# Changes to a minibinder against the Appavirus head-to-tail stopper

The target was the head-to-tail stopper from Appavirus.

Target sequence: MSDFADIFDDWLTQSVTLRSLLGMTADGPKHADPVPVEDVAVEHARRLVRDSDGREVVSETTLYVPDGKPPFRPGDEVRIGDALATVIRVADFEPFGLFGHKVVNLT

Starting binder sequence: SEELKKEQEAFKEALQKLPPEKALNGTKFYFHRVYEEAVEEGNRENLKELREFLKELREIFKENPIIKLLVELQIEMVEKELQ

Predicted structure:
Amino acid sequence: MSDFADIFDDWLTQSVTLRSLLGMTADGPKHADPVPVEDVAVEHARRLVRDSDGREVVSETTLYVPDGKPPFRPGDEVRIGDALATVIRVADFEPFGLFGHKVVNLT
Amino acid sequence: SEELKKEQEAFKEALQKLPPEKALNGTKFYFHRVYEEAVEEGNRENLKELREFLKELREIFKENPIIKLLVELQIEMVEKELQ
């Protein structure tokens, strides 16, 4: 209940910061400069999802992203407030051929 | 389902405060989340409640042809799942 209430109260004004994965270095992953992504709905709920390798991973947070926003890809870094997260998977939801959006699962 | 009804009332109030573009996005996101969860869990009662909520949204947004179309498609999708 509280998670849903938070979503409904805040999601109009929520924005996240996206840093696209550029590659792996000796110091770990390297990410691009941050880009703000606005009008995102953020849901804080644990769920099992499958990553790009087919492994089950626990997603702590789900983003709903409107069309026309910068692309999210597995391995990208996302900042939500003070929290940092990594993209586990991205899926399209276009059941009607219209009104599509992306679903982004974060760890 | 009591939890779902509470969410639906809060969401209905939020949508009516939004500019139409944001209300459209909110309707898409809420439908996706509730529909997929109900289907994954086999929760027919939540699907029926979602259908009735969408009918309320159709009336609320009857003067917005884009949102009305979206909601009508969403109702059709739920009804097919309930068959």
């Amino acid at each position: 209940m509280s998670d849903f209430a938070d979503i409904f109260d805040d999601w109009l004004t929520q924005s996240v910061t996206l840093r696209s994965l550029l590659g792996m270095t000796a110091d770990g992953p390297k990410h691009a400069d941050p880009v703000p992504v606005e009008d995102v709905a953020v849901e804080h709920a644990r769920r099992l999802v499958r990553d790009s390798d087919g492994r089950e991973v626990v997603s702590e947070t789900t983003l709903y992203v409107p069309d026309g926003k910068p692309p999210f890809r597995p391995g990208d870094e996302v900042r939500i407030g003070d929290a940092l997260a990594t993209v586990i998977r991205v899926a399209d939801f276009e059941p009607f051929g219209l009104f599509g959006h992306k679903v982004v699962n974060l760890t | 389902s009591e939890e779902l009804k509470k969410e639906q009332e809060a969401f209905k109030e939020a949508l009516q405060k939004l500019p139409p573009e944001k209300a459209l996005n909110g309707t898409k996101f809420y439908f996706h989340r509730v529909y997929e969860e109900a289907v994954e869990e086999g929760n027919r009662e939540n699907l029926k409640e979602l259908r009735e909520f969408l009918k309320e949204l159709r009336e609320i947004f009857k003067e917005n042809p884009i949102i009305k179309l979206l909601v009508e498609l969403q109702i059709e999708m739920v009804e097919k799942e309930l068959q």

Nothing was measured at the bench: every structure and outcome here was a computed prediction.

## Trial 1: Leu24 to Tyr, Leu69 to Glu

Changing binder Leu24 to Tyr and Leu69 to Glu was predicted to be deleterious. The leucines, on helices 2 and 4, had both rested against target Phe99, and the variant could not be placed reliably. A charge or a bulkier ring may have suited that nonpolar contact poorly. The starting design remained the incumbent.

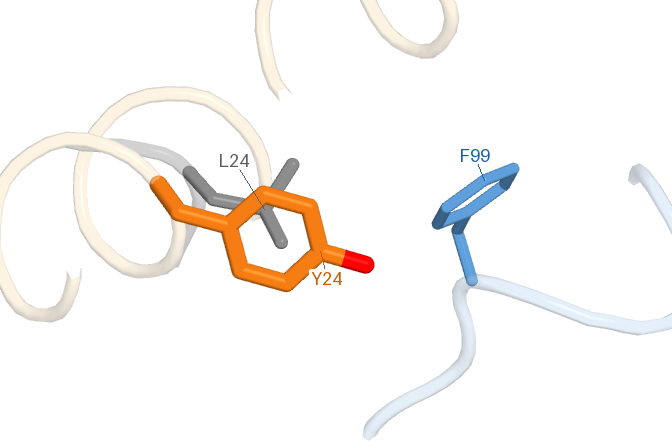
Binder Leu24 to Tyr beside target Phe99, with the old side chain gray, the new one orange and the target blue. Each close-up shows one of several predicted models, with close polar atoms joined by dashes; only those that persist from model to model count as bonds in the text.

## Trial 2: Phe11 to Tyr, Asn25 to Gly, Phe31 to Leu, Leu73 to Tyr

These changes gave a large predicted loss and were dropped. Binder Phe11 had met target Phe8, Asn25 target Pro66, and Leu73 target Phe96 and Phe99, while Phe31 only grazed target Phe96. No dependable pose emerged, and no single change could be blamed.

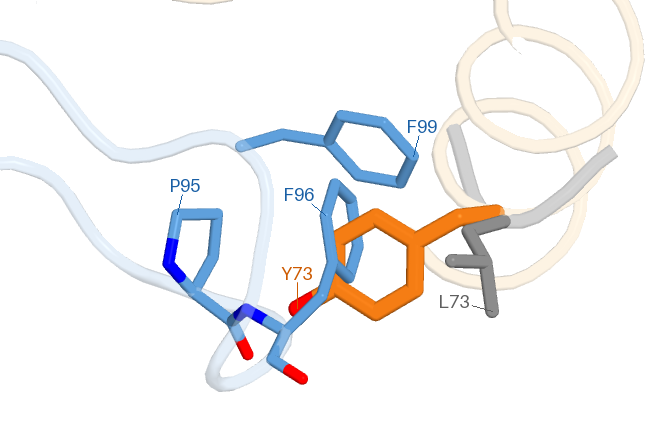
Binder Leu73 to Tyr, overlaid on the earlier pose, with target Pro95, Phe96 and Phe99.

## Trial 3: Phe11 to Ile, Glu36 to Arg

The pair was predicted to be beneficial, and the variant became the incumbent. On binder helix 1, Ile11 kept the contact with target Phe8. On helix 2, Glu36 had hardly reached target Phe93, whereas Arg36 formed a salt bridge with target Glu43 and a hydrogen bond to target Tyr64, despite lying against the like-charged target Arg47. Binder Lys22 also switched its salt bridge from target Asp39 to Asp9. The new polar contacts plausibly helped, although neither change was tested alone.

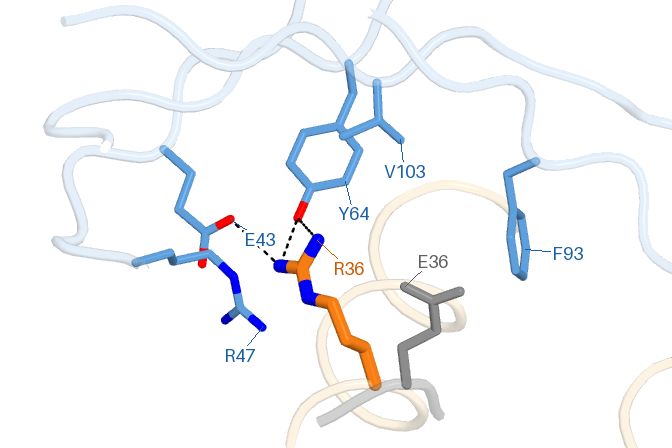
Binder Glu36 to Arg among target Glu43, Arg47, Tyr64 and Phe93.

## Trial 4: Asn25 to Tyr, Leu73 to Met

This combination was expected to hurt badly and was discarded. Binder Asn25 had brushed target Leu12 and Pro66, and Leu73 had sat against target Phe96 and Phe99. Crowding by tyrosine or a looser fit from flexible methionine was possible, but the pose was too uncertain to tell.

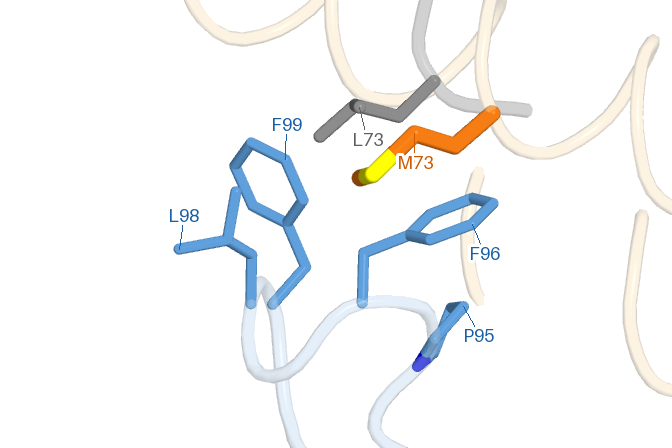
Binder Leu73 to Met near target Pro95, Phe96, Leu98 and Phe99.

## Trial 5: Ala10 to Gly, Glu13 to Val, Glu21 to Gln, Glu41 to Lys

The result was a predicted gain, and all four changes were carried forward. On binder helix 1, Gly10 loosened alanine's contact with target Phe4, and Val13 just reached target Ala5. Positions 21 and 41 on helix 2 had no steady partner before or after. Elsewhere, binder Asn25, Tyr30 and His32 gained contacts with target Pro66, Phe8 and Tyr64, respectively. The changed residues' own contacts explained little, though shedding three glutamates may have suited this acidic target.

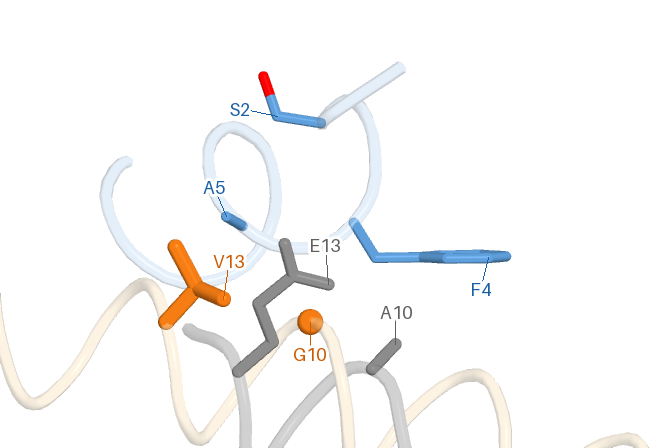
Binder Ala10 to Gly and Glu13 to Val beside target Ser2, Phe4 and Ala5.

## Trial 6: Leu24 to Arg, Glu40 to Ala

Together these were predicted to be strongly deleterious, so the incumbent stood. Binder Arg24 still lay against target Phe99, but Ala40 gave up the salt bridge from helix 2 to target Arg47. Binder Glu37 took over that pairing, while Arg36 lost its bridge to target Glu43. Either the rearranged charge network or a charge beside the target's ring could have been responsible.

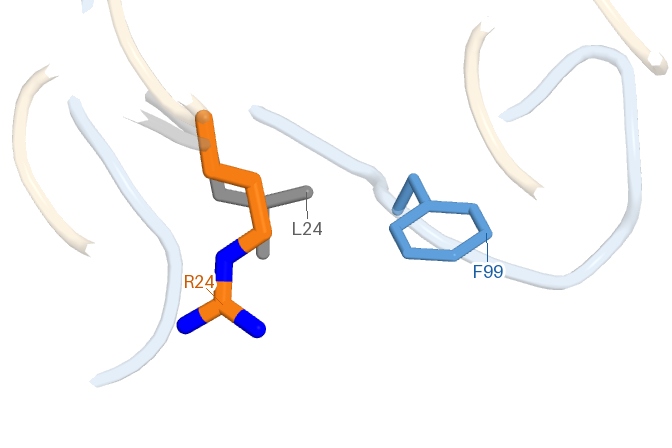
Binder Leu24 to Arg next to target Phe99.

## Trial 7: Leu18 to Phe

Leu18 to Phe was expected to help and entered the incumbent. In the loop between binder helices 1 and 2, leucine had leaned on target Asp9; phenylalanine reached target Phe8 and Leu12 as well. The larger ring probably covered this hydrophobic patch better, outweighing the contacts lost between binder Ala14 and target Phe8 and between binder Lys22 and target Thr13.

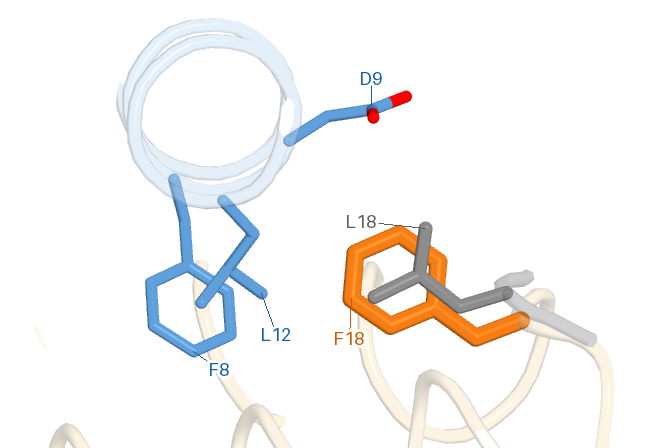
Binder Leu18 to Phe with target Phe8, Asp9 and Leu12.

## Trial 8: Leu73 to Ala

Leu73 to Ala brought a large predicted loss and was not kept. From binder helix 4, leucine had spanned target Phe96 and Phe99, but alanine reached only Phe96. A methyl group was apparently too short to bridge the two rings.

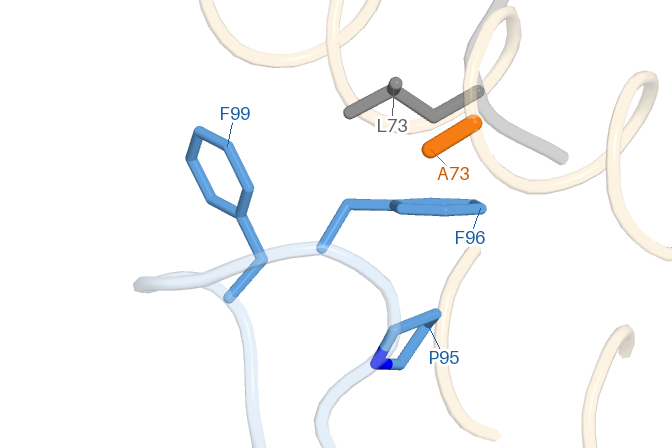
Binder Leu73 to Ala facing target Pro95, Phe96 and Phe99.

## Trial 9: Phe18 to Tyr, Lys22 to Arg, Phe29 to Trp, Glu40 to Arg

This set was predicted to be highly deleterious and was rejected. Binder Phe29 had occupied a pocket that included target Trp11, Leu12 and Tyr64, with Phe18 on the neighboring patch. Binder Lys22 and Glu40 had paired with target Asp9 and Arg47. Tryptophan may have overfilled the pocket, or Arg40 repelled target Arg47, but there was no trustworthy pose to check.

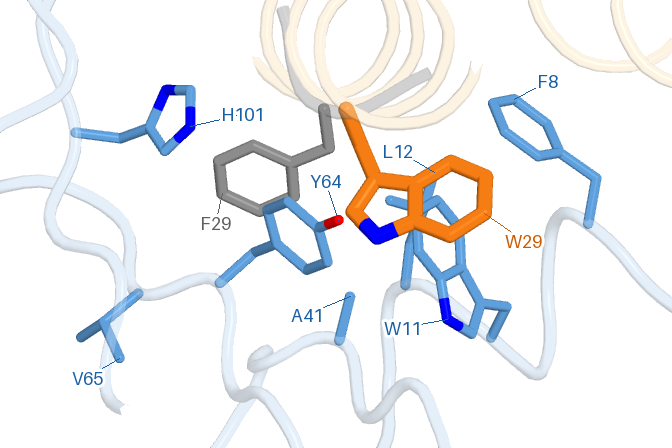
Binder Phe29 to Trp, overlaid on the earlier pose, amid target Trp11, Leu12, Tyr64 and His101.

## Trial 10: Lys22 to Arg, Met77 to Tyr

The two changes were expected to hurt, and neither was retained. Binder Arg22 preserved the salt bridge to target Asp9 and added a contact with target Thr13. On binder helix 4, Tyr77 met target Pro95 and Phe96 just as methionine had. The contacts did not explain the loss.

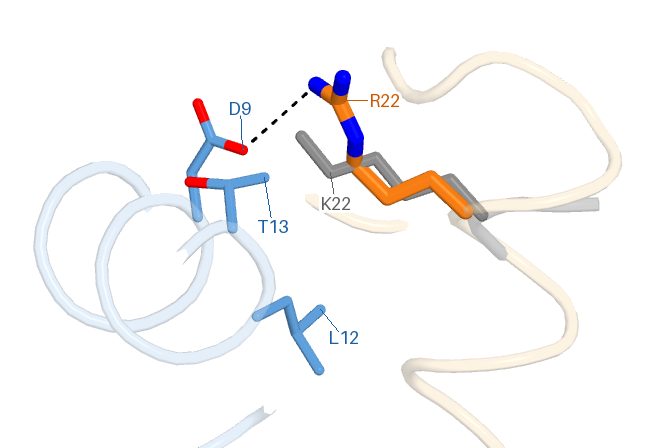
Binder Lys22 to Arg near target Asp9, Leu12 and Thr13.

## Trial 11: Phe29 to Leu

Changing Phe29 to Leu caused a steep predicted loss, leaving the incumbent in place. From binder helix 2, leucine still touched target Trp11, Leu12, Tyr64 and His101 but no longer reached target Ala41, Val65 or Pro66. The smaller side chain seemed to leave the pocket partly empty.

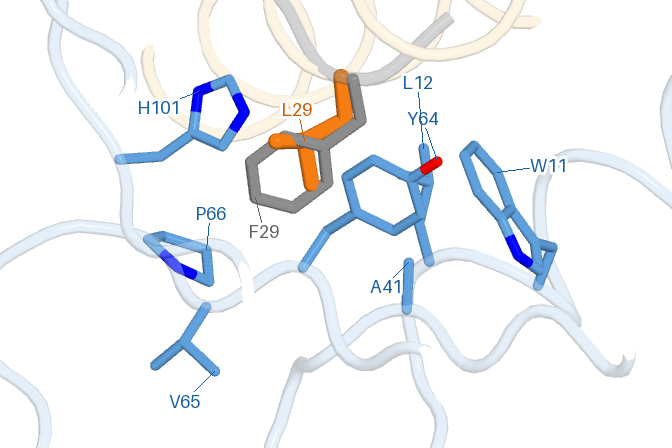
Binder Phe29 to Leu among target Trp11, Leu12, Ala41, Tyr64, Val65, Pro66 and His101.

## Trial 12: Phe31 to Met

Phe31 to Met was predicted to be strongly deleterious and was set aside. This helix 2 residue had only skimmed target Phe93, yet the variant had no reliable placement. So slight a contact did not account for the result; the ring may instead have supported the binder's own fold.

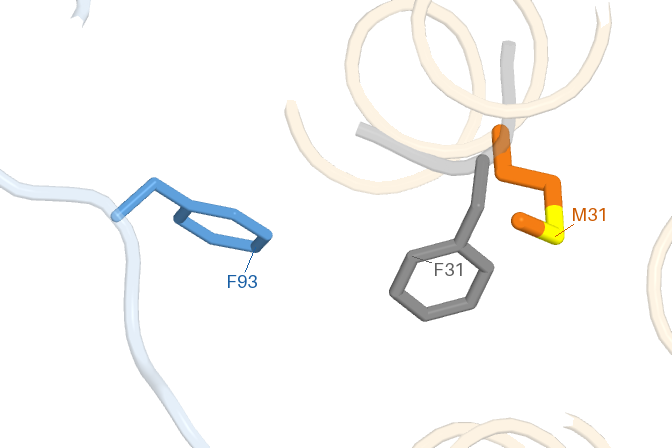
Binder Phe31 to Met, overlaid on the earlier pose, beside target Phe93.

## Trial 13: Glu7 to Ser, Glu40 to Asn

A large predicted loss ruled out this pair. Binder Glu7, on helix 1, had lain against target Phe4, and Glu40 had paired with target Arg47. The new pose was uncertain, but serine offered less packing surface and neutral asparagine could not form a salt bridge, so either might have contributed.

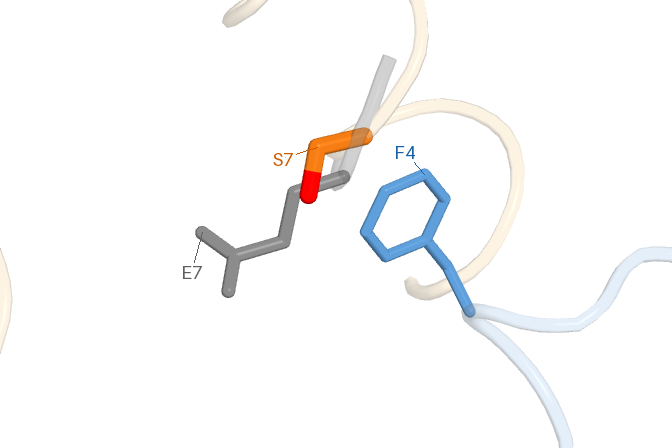
Binder Glu7 to Ser, overlaid on the earlier pose, next to target Phe4.

## Trial 14: Ile11 to Leu, Lys28 to Tyr, His32 to Trp, Leu69 to Lys

These changes were expected to hurt severely and went no further. Binder Lys28 had hydrogen-bonded to the backbone of target Gly100, and His32 to target His101, while Ile11 and Leu69 had touched target Phe8 and Phe99, respectively. Bulky rings could have disrupted both bonds, although the variant gave no credible pose.

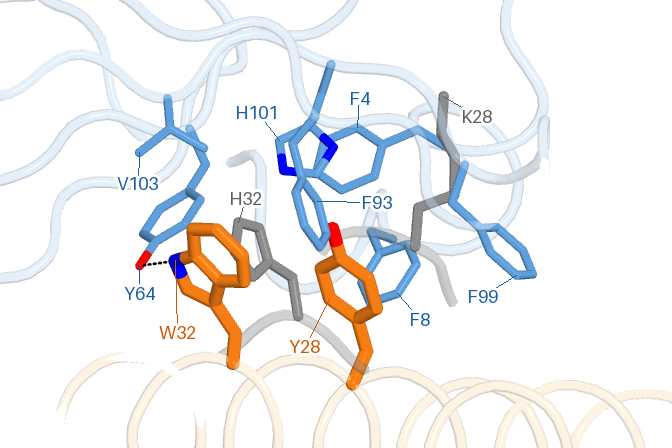
Binder His32 to Trp and Lys28 to Tyr with target Tyr64, Phe93, Phe99, His101 and Val103.

## Trial 15: Lys6 to Gln, Glu40 to Lys

The pair produced a large predicted loss and was dropped. Binder Lys6 had rested on target Phe4, and Glu40 had bridged to target Arg47. Placement became uncertain. Charge reversal was a plausible cause: every variant lacking Glu40 fared much worse, though each carried other changes.

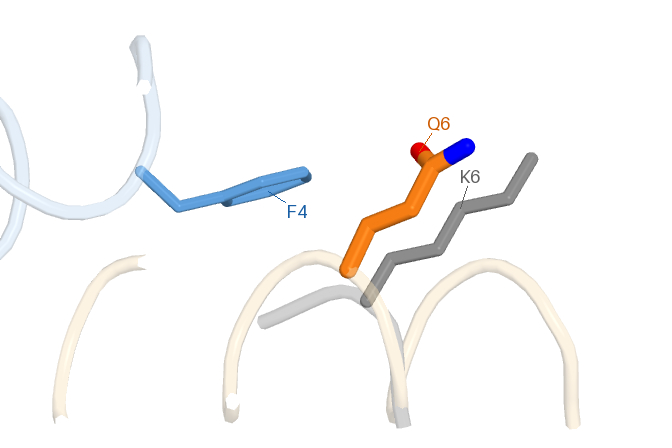
Binder Lys6 to Gln, overlaid on the earlier pose, near target Phe4.

## Trial 16: Arg33 to Tyr, Leu70 to Ile

This variant was predicted to be markedly deleterious, and the incumbent held. Binder Arg33 had lain along target Trp11 and Glu43, and Leu70 against target Phe96 and Phe99. Without a firm pose, losing a positive charge near the glutamate and altering the branching beside the rings both remained possible causes.

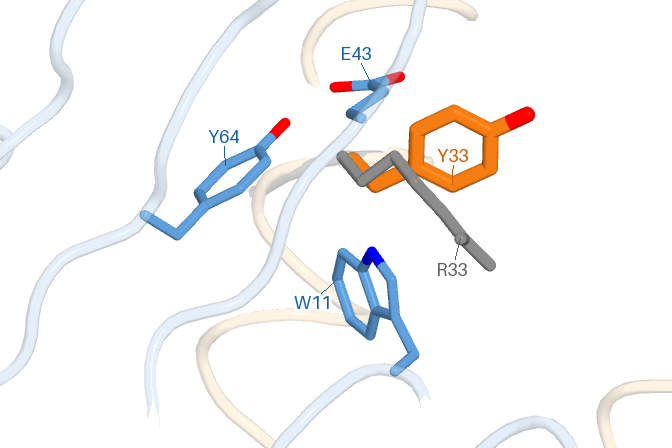
Binder Arg33 to Tyr, overlaid on the earlier pose, with target Trp11, Glu43 and Tyr64.

## Trial 17: Lys28 to Ile, Phe31 to Val

The combination was expected to hurt greatly and was discarded. Binder Lys28 had contacted target Phe99 and Gly100, and Phe31 had grazed target Phe93; the new contacts could not be resolved. Isoleucine could not supply lysine's hydrogen bond, and two beta-branched residues may also have destabilized helix 2.

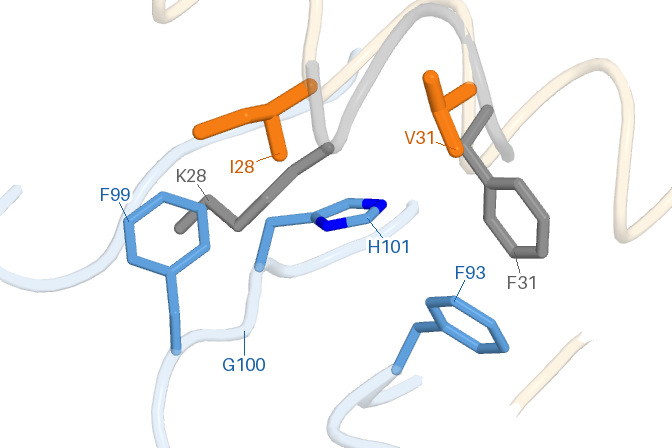
Binder Lys28 to Ile and Phe31 to Val near target Phe93, Phe99, Gly100 and His101.

## Trial 18: Ile11 to Met, Leu69 to Gln

These changes led to a large predicted loss and were not adopted. Binder Met11 and Gln69 still met target Phe8 and Phe99, respectively. However, binder Glu7 shifted from target Phe4 to Phe8, Leu15 lost target Phe8, and His32 lost target Val103. Disturbed packing along helix 1, or a polar amide against a nonpolar ring, could have been the cause.

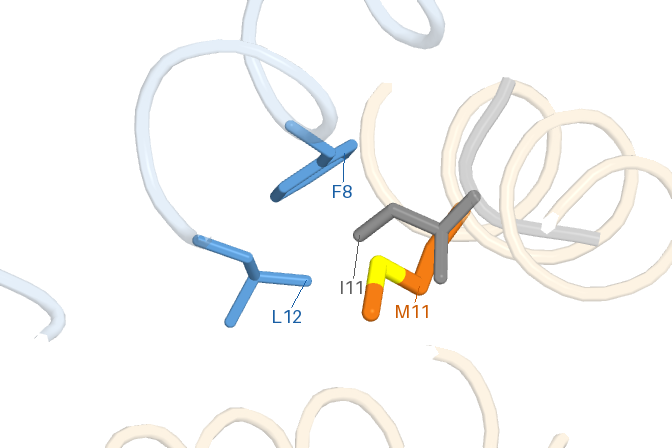
Binder Ile11 to Met beside target Phe8 and Leu12.

## The final design and what the predictions favored

The best design was the incumbent from trial 7, a large predicted gain over the start, with a confidently modelled interface. It carried Ala10 to Gly, Phe11 to Ile, Glu13 to Val, Leu18 to Phe, Glu21 to Gln, Glu36 to Arg and Glu41 to Lys.

Final binder sequence: SEELKKEQEGIKVALQKFPPQKALNGTKFYFHRVYREAVEKGNRENLKELREFLKELREIFKENPIIKLLVELQIEMVEKELQ

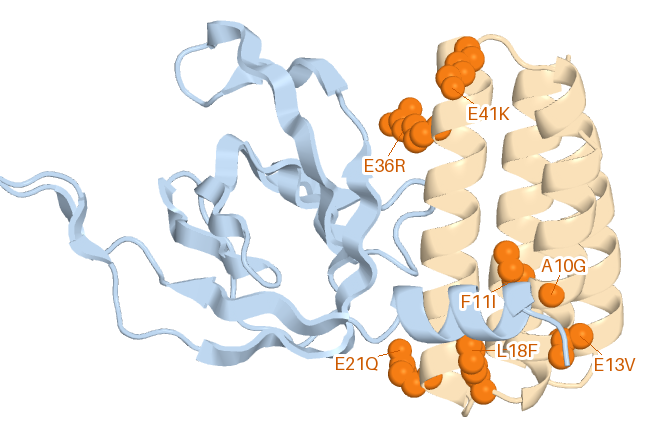
The final complex, with the target pale blue, the binder pale orange and side chains that differ from the start as orange spheres.

The predictions favored well-fitted hydrophobic side chains at three sites, each supported by a single change. Binder Phe29 filled the pocket around target Trp11 and Tyr64. Binder Phe18 covered target Phe8 and Leu12, joined at Phe8 by binder Ile11, Leu15 and Tyr30. Binder Leu73 spanned target Phe96 and Phe99, on a loop also lined by binder Leu24, Ile66, Leu69, Leu70 and Met77. Phenylalanine was also preferred at binder position 31, despite its slight contact.

On weaker evidence from combined changes, they favored keeping the hydrogen bonds of binder Lys28 and His32 and an acid at position 40 opposite target Arg47. Binder Arg36 arrived with a gain but was not among the final design's steady contacts. The predictions argued against shrinking binder Phe29 or Leu73 and, more tentatively, against bulkier rings at the hydrogen-bonding positions or polar and charged replacements for the leucines around target Phe99.